Nanobody substitutions against a Hymenobacter STAS/SEC14 domain-containing protein

The starting design is a nanobody that sits against a mostly helical patch, and an adjoining loop, of a STAS/SEC14 domain-containing protein from Hymenobacter.

Target sequence: MSASESAARSITYRPDLGLLIGRWFMNAPVATLQADYRALLAAAQEHHVGRWLLDVRRRDQLDPTLGQWTTGTFYPEASRQLAPLQLRIAVLCSPARLAVYADSARQQEYLNYGLAAERPYQLQLFGDEGQAMNWLNG

Starting nanobody: EVQLVESGGGLVQPGGSLRLSCAASGFTFSYYIMSWVRQAPGKGLEWIGRITGRGTTKYNPSLKSLVTISRDNSKNTLYLQMNSLRAEDTATYYCARYSLILKRMDYWGQGTTVTVSS

A model of the two together, with the target as the first chain:
């Protein structure tokens, strides 16, 4: 098992589950989050894993700039670098985060792009960790 | 504000063809699945088909041979081509935007009426 952890977040490869797990324990500036996503990709490349659980339940301050970057720039590049592995990303959301998605046009824009089946990656939102795990393994 | 405005409806003879347009504004058009839905007088809504941002279509199987959905993302416009029209195709035709987050159509145009009559 390989892990990287700080007070702000952890990145854990679970070979028993075939998953890479990123958990954020607090909000952070966009540049810090972008570095965390790049660290996720580095770990995914090292361990040859294309199934990611991203736990953002404690990261409720949403900056649309990050969402636009992940769905439109980062995930497509990660998908190319991990080929022929299929990149699947389950995002585990708090109720507050899901409510923001339902009510914010700016958040909805990048999500309607990223959730589309025609992306080179697969992205899905969950409120329940068990359901997210099942989706990643199905 | 999201706006969808259909046009191109009118009277057409049986066997004729018609192209409907839907002008979209107030959102990033290419990010959304767009749909056509119709409602014949006294009937419920009938889904015609949808088109993804990159142009992949899916149709109601009962209408597939009669309709073609396309879009021009540079003009923010959705199209419905209808051929070999019959009296039963008389309806109000609606353009709608589909939300993958809400898993439903979240904005509708006001519709354009097509009448197929001799």
């Amino acid at each position: 098992m390989s892990a990287s952890e700080s007070a702000a977040r952890s990145i854990t490869y679970r070979p028993d589950l075939g998953l890479l797990i990123g958990r954020w324990f607090m909000n952070a500036p966009v540049a810090t989050l972008q570095a965390d996503y790049r660290a996720l990709l580095a770990a995914a490349q090292e361990h040859h894993v294309g199934r990611w659980l991203l736990d953002v339940r404690r990261r409720d301050q949403l900056d649309p700039t990050l969402g636009q970057w992940t769905t439109g720039t980062f995930y497509p590049e990660a998908s190319r670098q991990l080929a022929p592995l299929q990149l699947r990303i389950a995002v585990l959301c708090s109720p507050a985060r899901l409510a923001v998605y339902a009510d914010s046009a700016r958040q909805q824009e990048y999500l309607n792009y990223g959730l589309a089946a025609e992306r080179p990656y697969q992205l899905q939102l969950f409120g329940d960790e068990g359901q997210a795990m099942n989706w990643l393994n199905g | 504000e999201v706006q969808l405005v259909e046009s191109g409806g009118g009277l057409v003879q049986p066997g004729g063809s018609l192209r409907l347009s839907c002008a979209a504004s107030g959102f990033t058009f290419s990010y959304y699945i767009m749909s056509w839905v119709r409602q014949a007088p006294g009937k419920g809504l009938e889904w015609i088909g949808r088109i993804t941002g990159r142009g992949t279509t899916k149709y109601n199987p009962s209408l597939k041979s009669l309709v073609t959905i396309s879009r021009d993302n540079s003009k923010n416009t959705l199209y419905l081509q209808m051929n070999s029209l019959r009296a039963e195709d008389t309806a109000t035709y609606y353009c709608a935007r589909y939300s993958l987050i809400l898993k439903r159509m979240d904005y509708w145009g006001q519709g354009t009426t097509v009448t197929v009559s001799s």

All structures here are computational predictions, and every outcome is calculated from the modelled interface rather than measured. Residues are numbered sequentially along each chain, not by an antibody scheme.

In the binder's CDR1, T28 and Y32 hydrogen-bond to target E109. Y31 rests against target E109 and Y113, and Y32 against target E109 and N112. In CDR2, T52 and the backbone of R54 hydrogen-bond to E118 in the target loop. In CDR3, L100 makes a backbone hydrogen bond to target N112 and lies against target N112, L115 and A116. Binder I101 meets target Q108 and L111, and binder L102 meets target A102. Each trial alters the parent sequence, meaning the best design so far.

1. Q: What happens with Y31F in CDR1 and S99K in CDR3? A: The variant is predicted to bind far more weakly and cannot be placed reliably on the target. Phenylalanine keeps the ring that lies against target E109 and Y113 but drops its hydroxyl, while lysine puts a long, charged chain where serine grazes target N112. Either could be responsible.

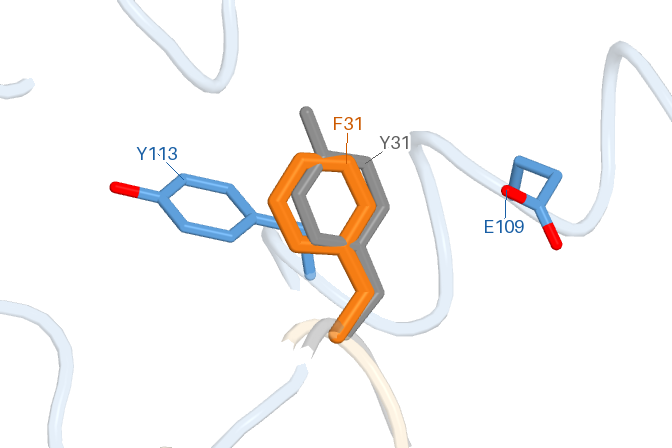
Y31F is overlaid on the parent pose near target E109 and Y113, with the old side chain gray, the new one orange and target residues blue. These views use one predicted model apiece and draw its polar contacts as dashes; a bond that most other predictions lack is treated as absent in the text.

2. Q: How do T28Y and Y31L, both in CDR1, fare? A: They are predicted to be severely damaging, and no dependable pose emerges. Plausibly, a bulky tyrosine cannot reproduce the threonine's side-chain hydrogen bond to target E109, and leucine covers target Y113 less well than a flat ring.

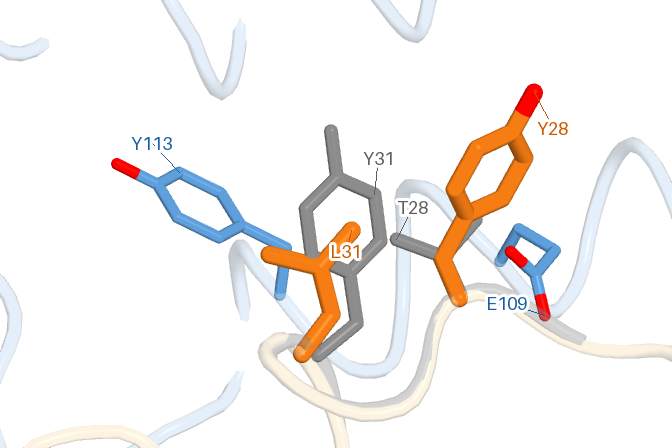
T28Y and Y31L are overlaid on the parent pose beside target E109 and Y113.

3. Q: What if Y31F is paired with L100F in CDR3? A: This pair greatly underperforms in silico, with its placement uncertain. A rigid ring may fit poorly where leucine lies on target N112, L115 and A116, though the missing hydroxyl at binder position 31 is also a suspect.

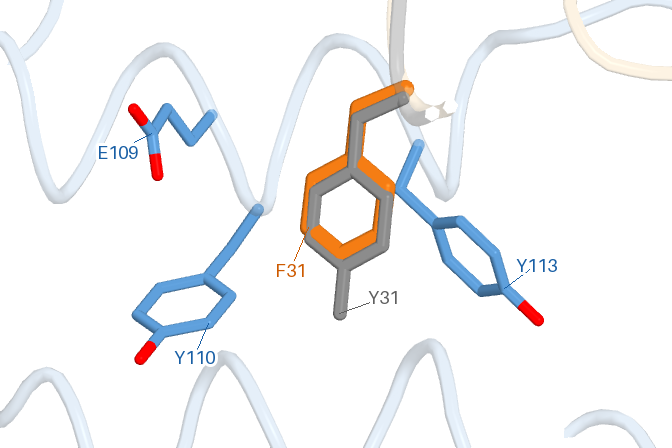
Y31F is shown with target E109, Y110 and Y113.

4. Q: What comes of Y31R together with S99N? A: Predicted binding is much weaker. Arginine could in principle pair with target E109, but no trustworthy pose supports this, and the ring against target Y113 is gone. The effect of asparagine near target N112 cannot be separated out.

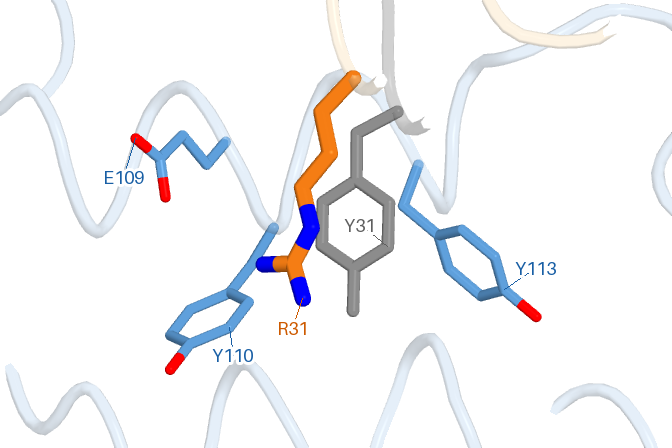
Y31R appears beside target E109, Y110 and Y113.

5. Q: How does the binder respond to Y31K with I101L in CDR3? A: It underperforms badly in silico and has no settled position. Leucine moves the branch point of the side chain touching target Q108 and L111, and lysine removes the ring at target E109 and Y113. Every replacement of binder Y31 has fared poorly, which suggests the tyrosine matters, although none is tested alone.

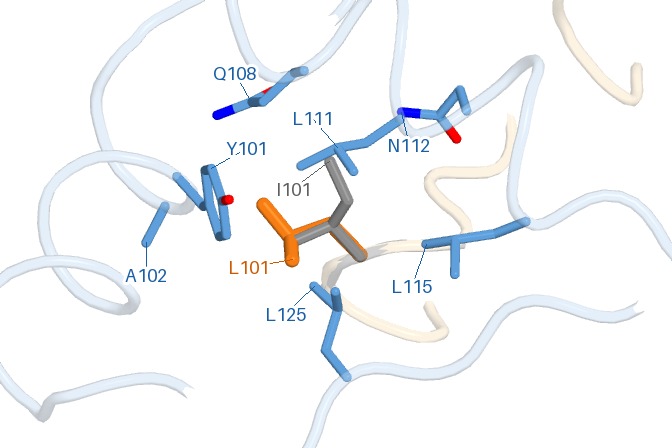
I101L is overlaid on the parent pose among target Y101, Q108, L111 and L115.

6. Q: What do two positive charges, Y32R in CDR1 and Y98K in CDR3, do? A: They are predicted to be highly damaging, leaving the pose unresolved. Binder Y32 hydrogen-bonds to target E109 and leans on target N112, whereas binder Y98 only brushes the latter. Losing both rings may cost contact as well as support for the loops.

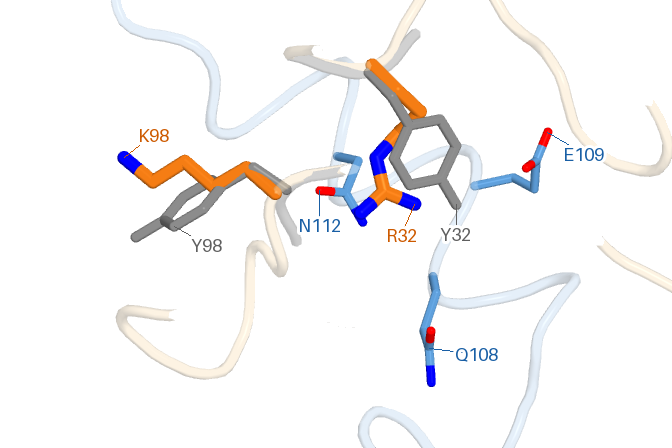
Y32R and Y98K are overlaid on the parent pose near target Q108, E109 and N112.

7. Q: What about smaller residues, with Y32G and I101V? A: The variant is predicted to bind much more weakly. Glycine removes the side chain facing target E109 and N112, and valine shortens the one facing target Q108 and L111. Lost packing is a reasonable inference, but there is no reliable structure to confirm it.

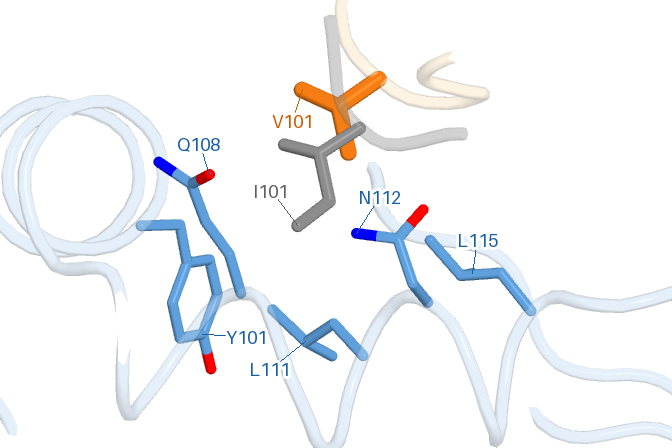
I101V is overlaid on the parent pose with target Y101, Q108, L111 and L115.

8. Q: How do I101F and M105L in CDR3 compare with the parent sequence? A: They underperform by a wide margin in silico, with no convincing pose. Phenylalanine enlarges the side chain at target Q108 and L111, while binder M105 has no lasting target contact and could act through loop shape. The contacts do not tell us which matters.

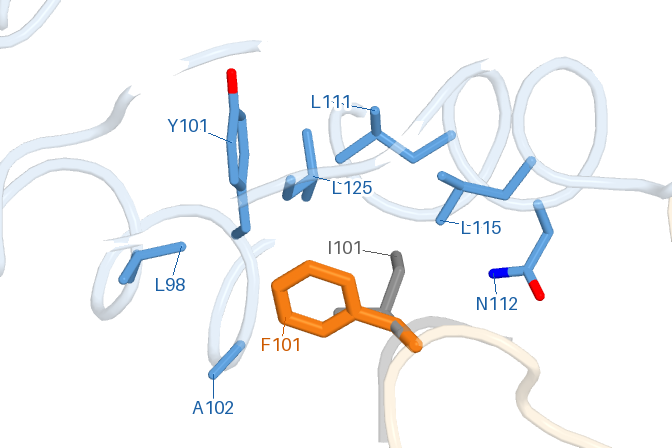
I101F is overlaid on the parent pose among target Y101, A102, L111 and L125.

9. Q: What follows from Y32I with L100N? A: Predicted binding is far weaker, and the placement is unreliable. Isoleucine cannot supply the tyrosine's hydrogen bond to target E109, and polar asparagine is probably a poor partner for the nonpolar target L115 and A116.

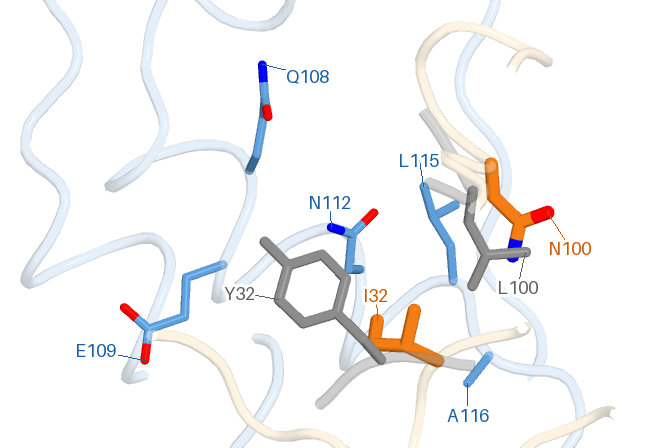
Y32I and L100N are shown with target E109, N112, L115 and A116.

10. Q: What is the effect of F27R in CDR1 and G53D in CDR2? A: The pair is predicted to be damaging, though less severely than the preceding ones. The original residues only skim target E109 and E118, respectively, and the new pose is uncertain. Aspartate may be repelled by target E118, or losing phenylalanine may unsettle CDR1.

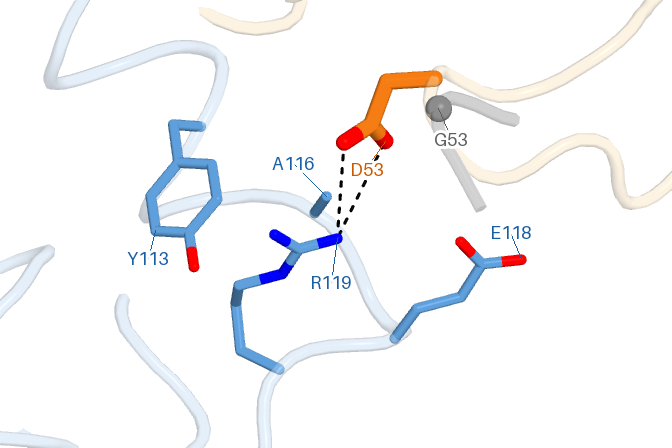
G53D is shown near target Y113, A116, E118 and R119.

11. Q: What happens with T52S in CDR2 and S99N in CDR3? A: The variant is predicted to bind more tightly and becomes the parent sequence. Serine keeps the hydrogen bond to target E118 without threonine's methyl group. Asparagine reaches further than the serine that grazed target N112, and hydrogen-bonds to target Q108. Either substitution could supply the gain.

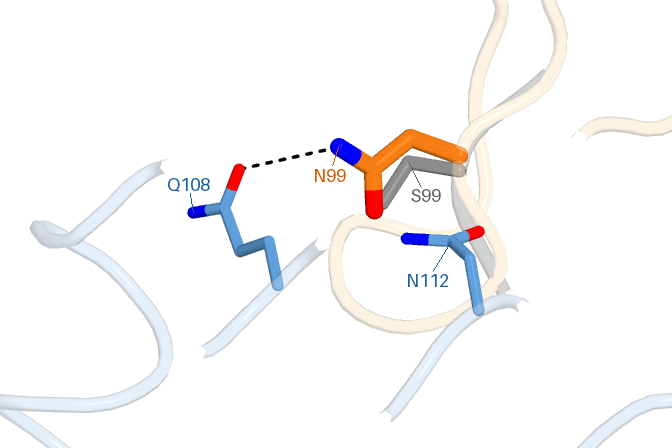
S99N is shown with target Q108 and N112.

12. Q: How do S30K in CDR1 and K58Y in CDR2 affect this new parent sequence? A: They are predicted to be very damaging, and the binder can no longer be positioned with confidence. Neither original residue touches the target consistently, so the contacts do not explain this result.

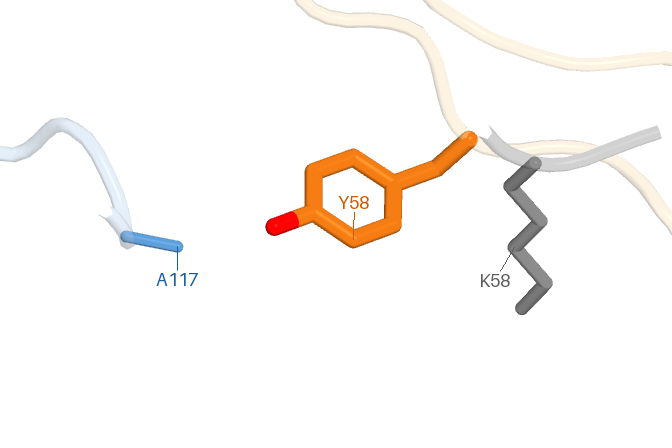
K58Y is shown with target A117.

13. Q: What if N99S restores the serine while I101F adds a ring? A: The variant outperforms the parent sequence in silico and replaces it. The hydrogen bond to target Q108 goes, as does the packing of binder L100 against target N112. Binder I101 lay against target Y101, Q108, L111 and L115; phenylalanine gives up L115 but reaches target A102 and L125. The larger ring plausibly fills this mostly hydrophobic pocket better. The same substitution appears in trial 8, so its context, M105L there or S52 here, seems to matter.

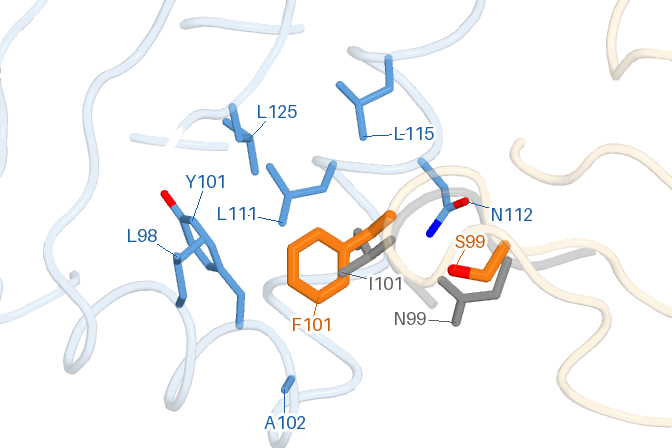
I101F and N99S are shown with target Y101, A102, L111, N112 and L125.

14. Q: Where do S52T and F101L lead? A: The variant is predicted to bind more weakly. Threonine makes only glancing contact with target E118, where serine had a hydrogen bond. Leucine regains target L115 but loses target A102 and L125, and renewed contact between binder L102 and target A102 apparently does not compensate.

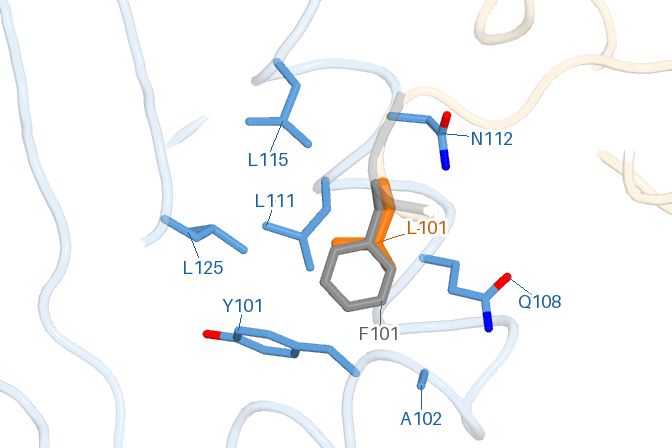
F101L is shown among target Y101, A102, L111, L115 and L125.

15. Q: What do two branched residues, S52I and S99T, bring? A: They underperform heavily in silico. Isoleucine has no hydroxyl for target E118, and binder R54 loses its hydrogen bond to that residue's backbone, although it also moves away from the like charge of target R119. Threonine, like serine, only brushes target Q108 and N112. Binder L100 regains packing with target N112, and binder F101 trades target Q108 for target L98. Disruption around target E118 seems the likeliest cause.

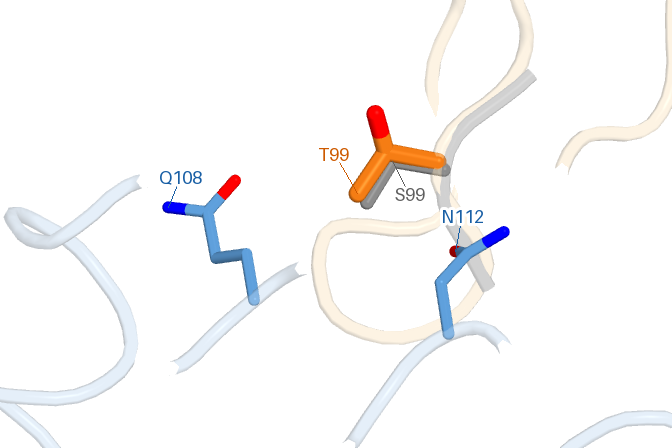
S99T appears beside target Q108 and N112.

16. Q: How do R54Y in CDR2 and L102H in CDR3 fare? A: Predicted binding is much weaker, with no credible pose. Arginine lies along target E118 and hydrogen-bonds to its backbone, an arrangement a stiff ring may not match. Binder L102 has only slight contact with target Q108, so the part histidine plays is unclear.

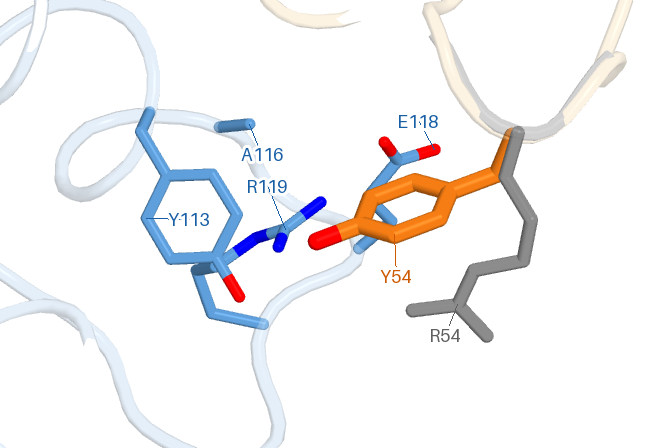
R54Y is overlaid on the parent pose near target Y113, A116, E118 and R119.

17. Q: And if R54Y comes with S99N instead? A: This too is predicted to be strongly damaging, and the pose is again in doubt. Asparagine near target Q108 was compatible with a gain in trial 11, so suspicion falls mainly on the tyrosine beside target E118.

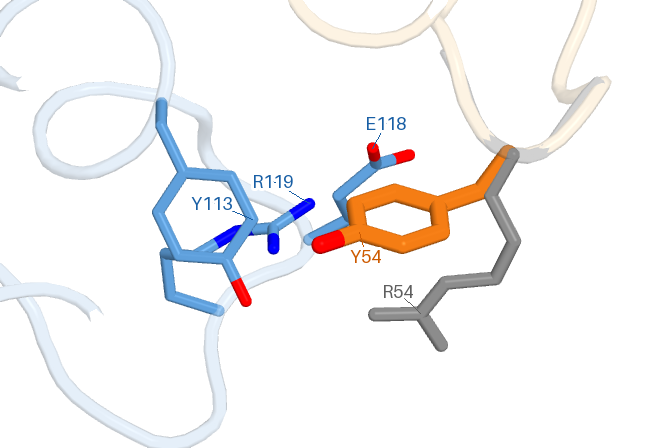
R54Y is overlaid on the parent pose beside target Y113, E118 and R119.

18. Q: What results from S52E and R54N, both in CDR2? A: The pair is predicted to be tolerated, with little change, and the parent sequence stays. Glutamate swaps a hydrogen bond to target E118 for a nearby like charge. Asparagine keeps the packing and the bond from its own backbone to E118, but loses arginine's bond to the target backbone. It also removes a positive charge close to target R119, which may offset these costs.

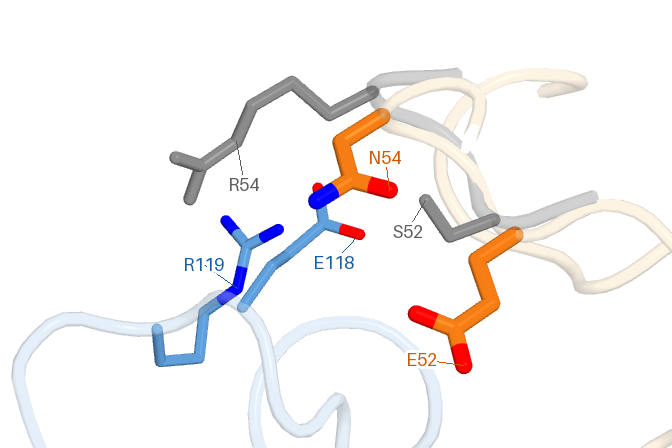
S52E and R54N are shown with target E118 and R119.

The best design overall comes from trial 13 and differs from the start by T52S and I101F. It is predicted to bind far more tightly than the starting design, with moderate confidence in the modelled interface.

Final nanobody: EVQLVESGGGLVQPGGSLRLSCAASGFTFSYYIMSWVRQAPGKGLEWIGRISGRGTTKYNPSLKSLVTISRDNSKNTLYLQMNSLRAEDTATYYCARYSLFLKRMDYWGQGTTVTVSS

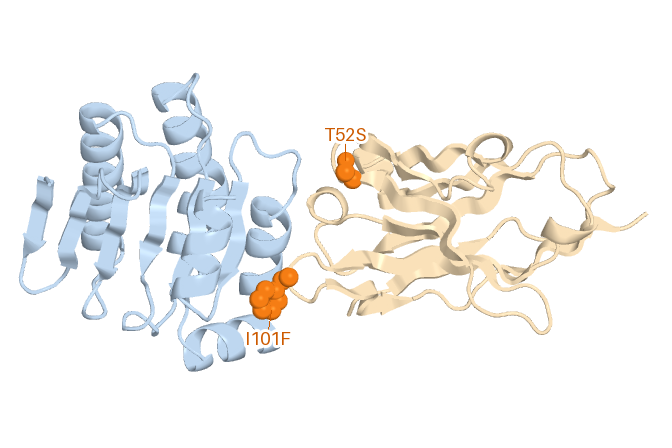
The final complex shows the target in pale blue and the binder in pale orange, with the T52S and I101F side chains as orange spheres.

What, then, does this target want? In CDR3, the predictions favor phenylalanine at binder position 101, in the pocket formed by target Y101, A102, Q108, L111 and L125, with leucine at binder position 100 against target L115 and A116. Serine suffices at binder position 99. In CDR1, they favor keeping the hydroxyl of T28 and the tyrosines Y31 and Y32 over target E109, N112 and Y113. In CDR2, they favor a small hydrogen-bonding serine at 52 and arginine at 54 beside target E118, although glutamate and asparagine together do about as well.

The predictions argue against replacing the CDR1 tyrosines, putting isoleucine or threonine at binder position 52, or putting tyrosine at 54. They also suggest caution with binder S30, K58 and M105, despite their lack of steady target contact. Because every substitution comes paired with another, each single-position preference remains an inference.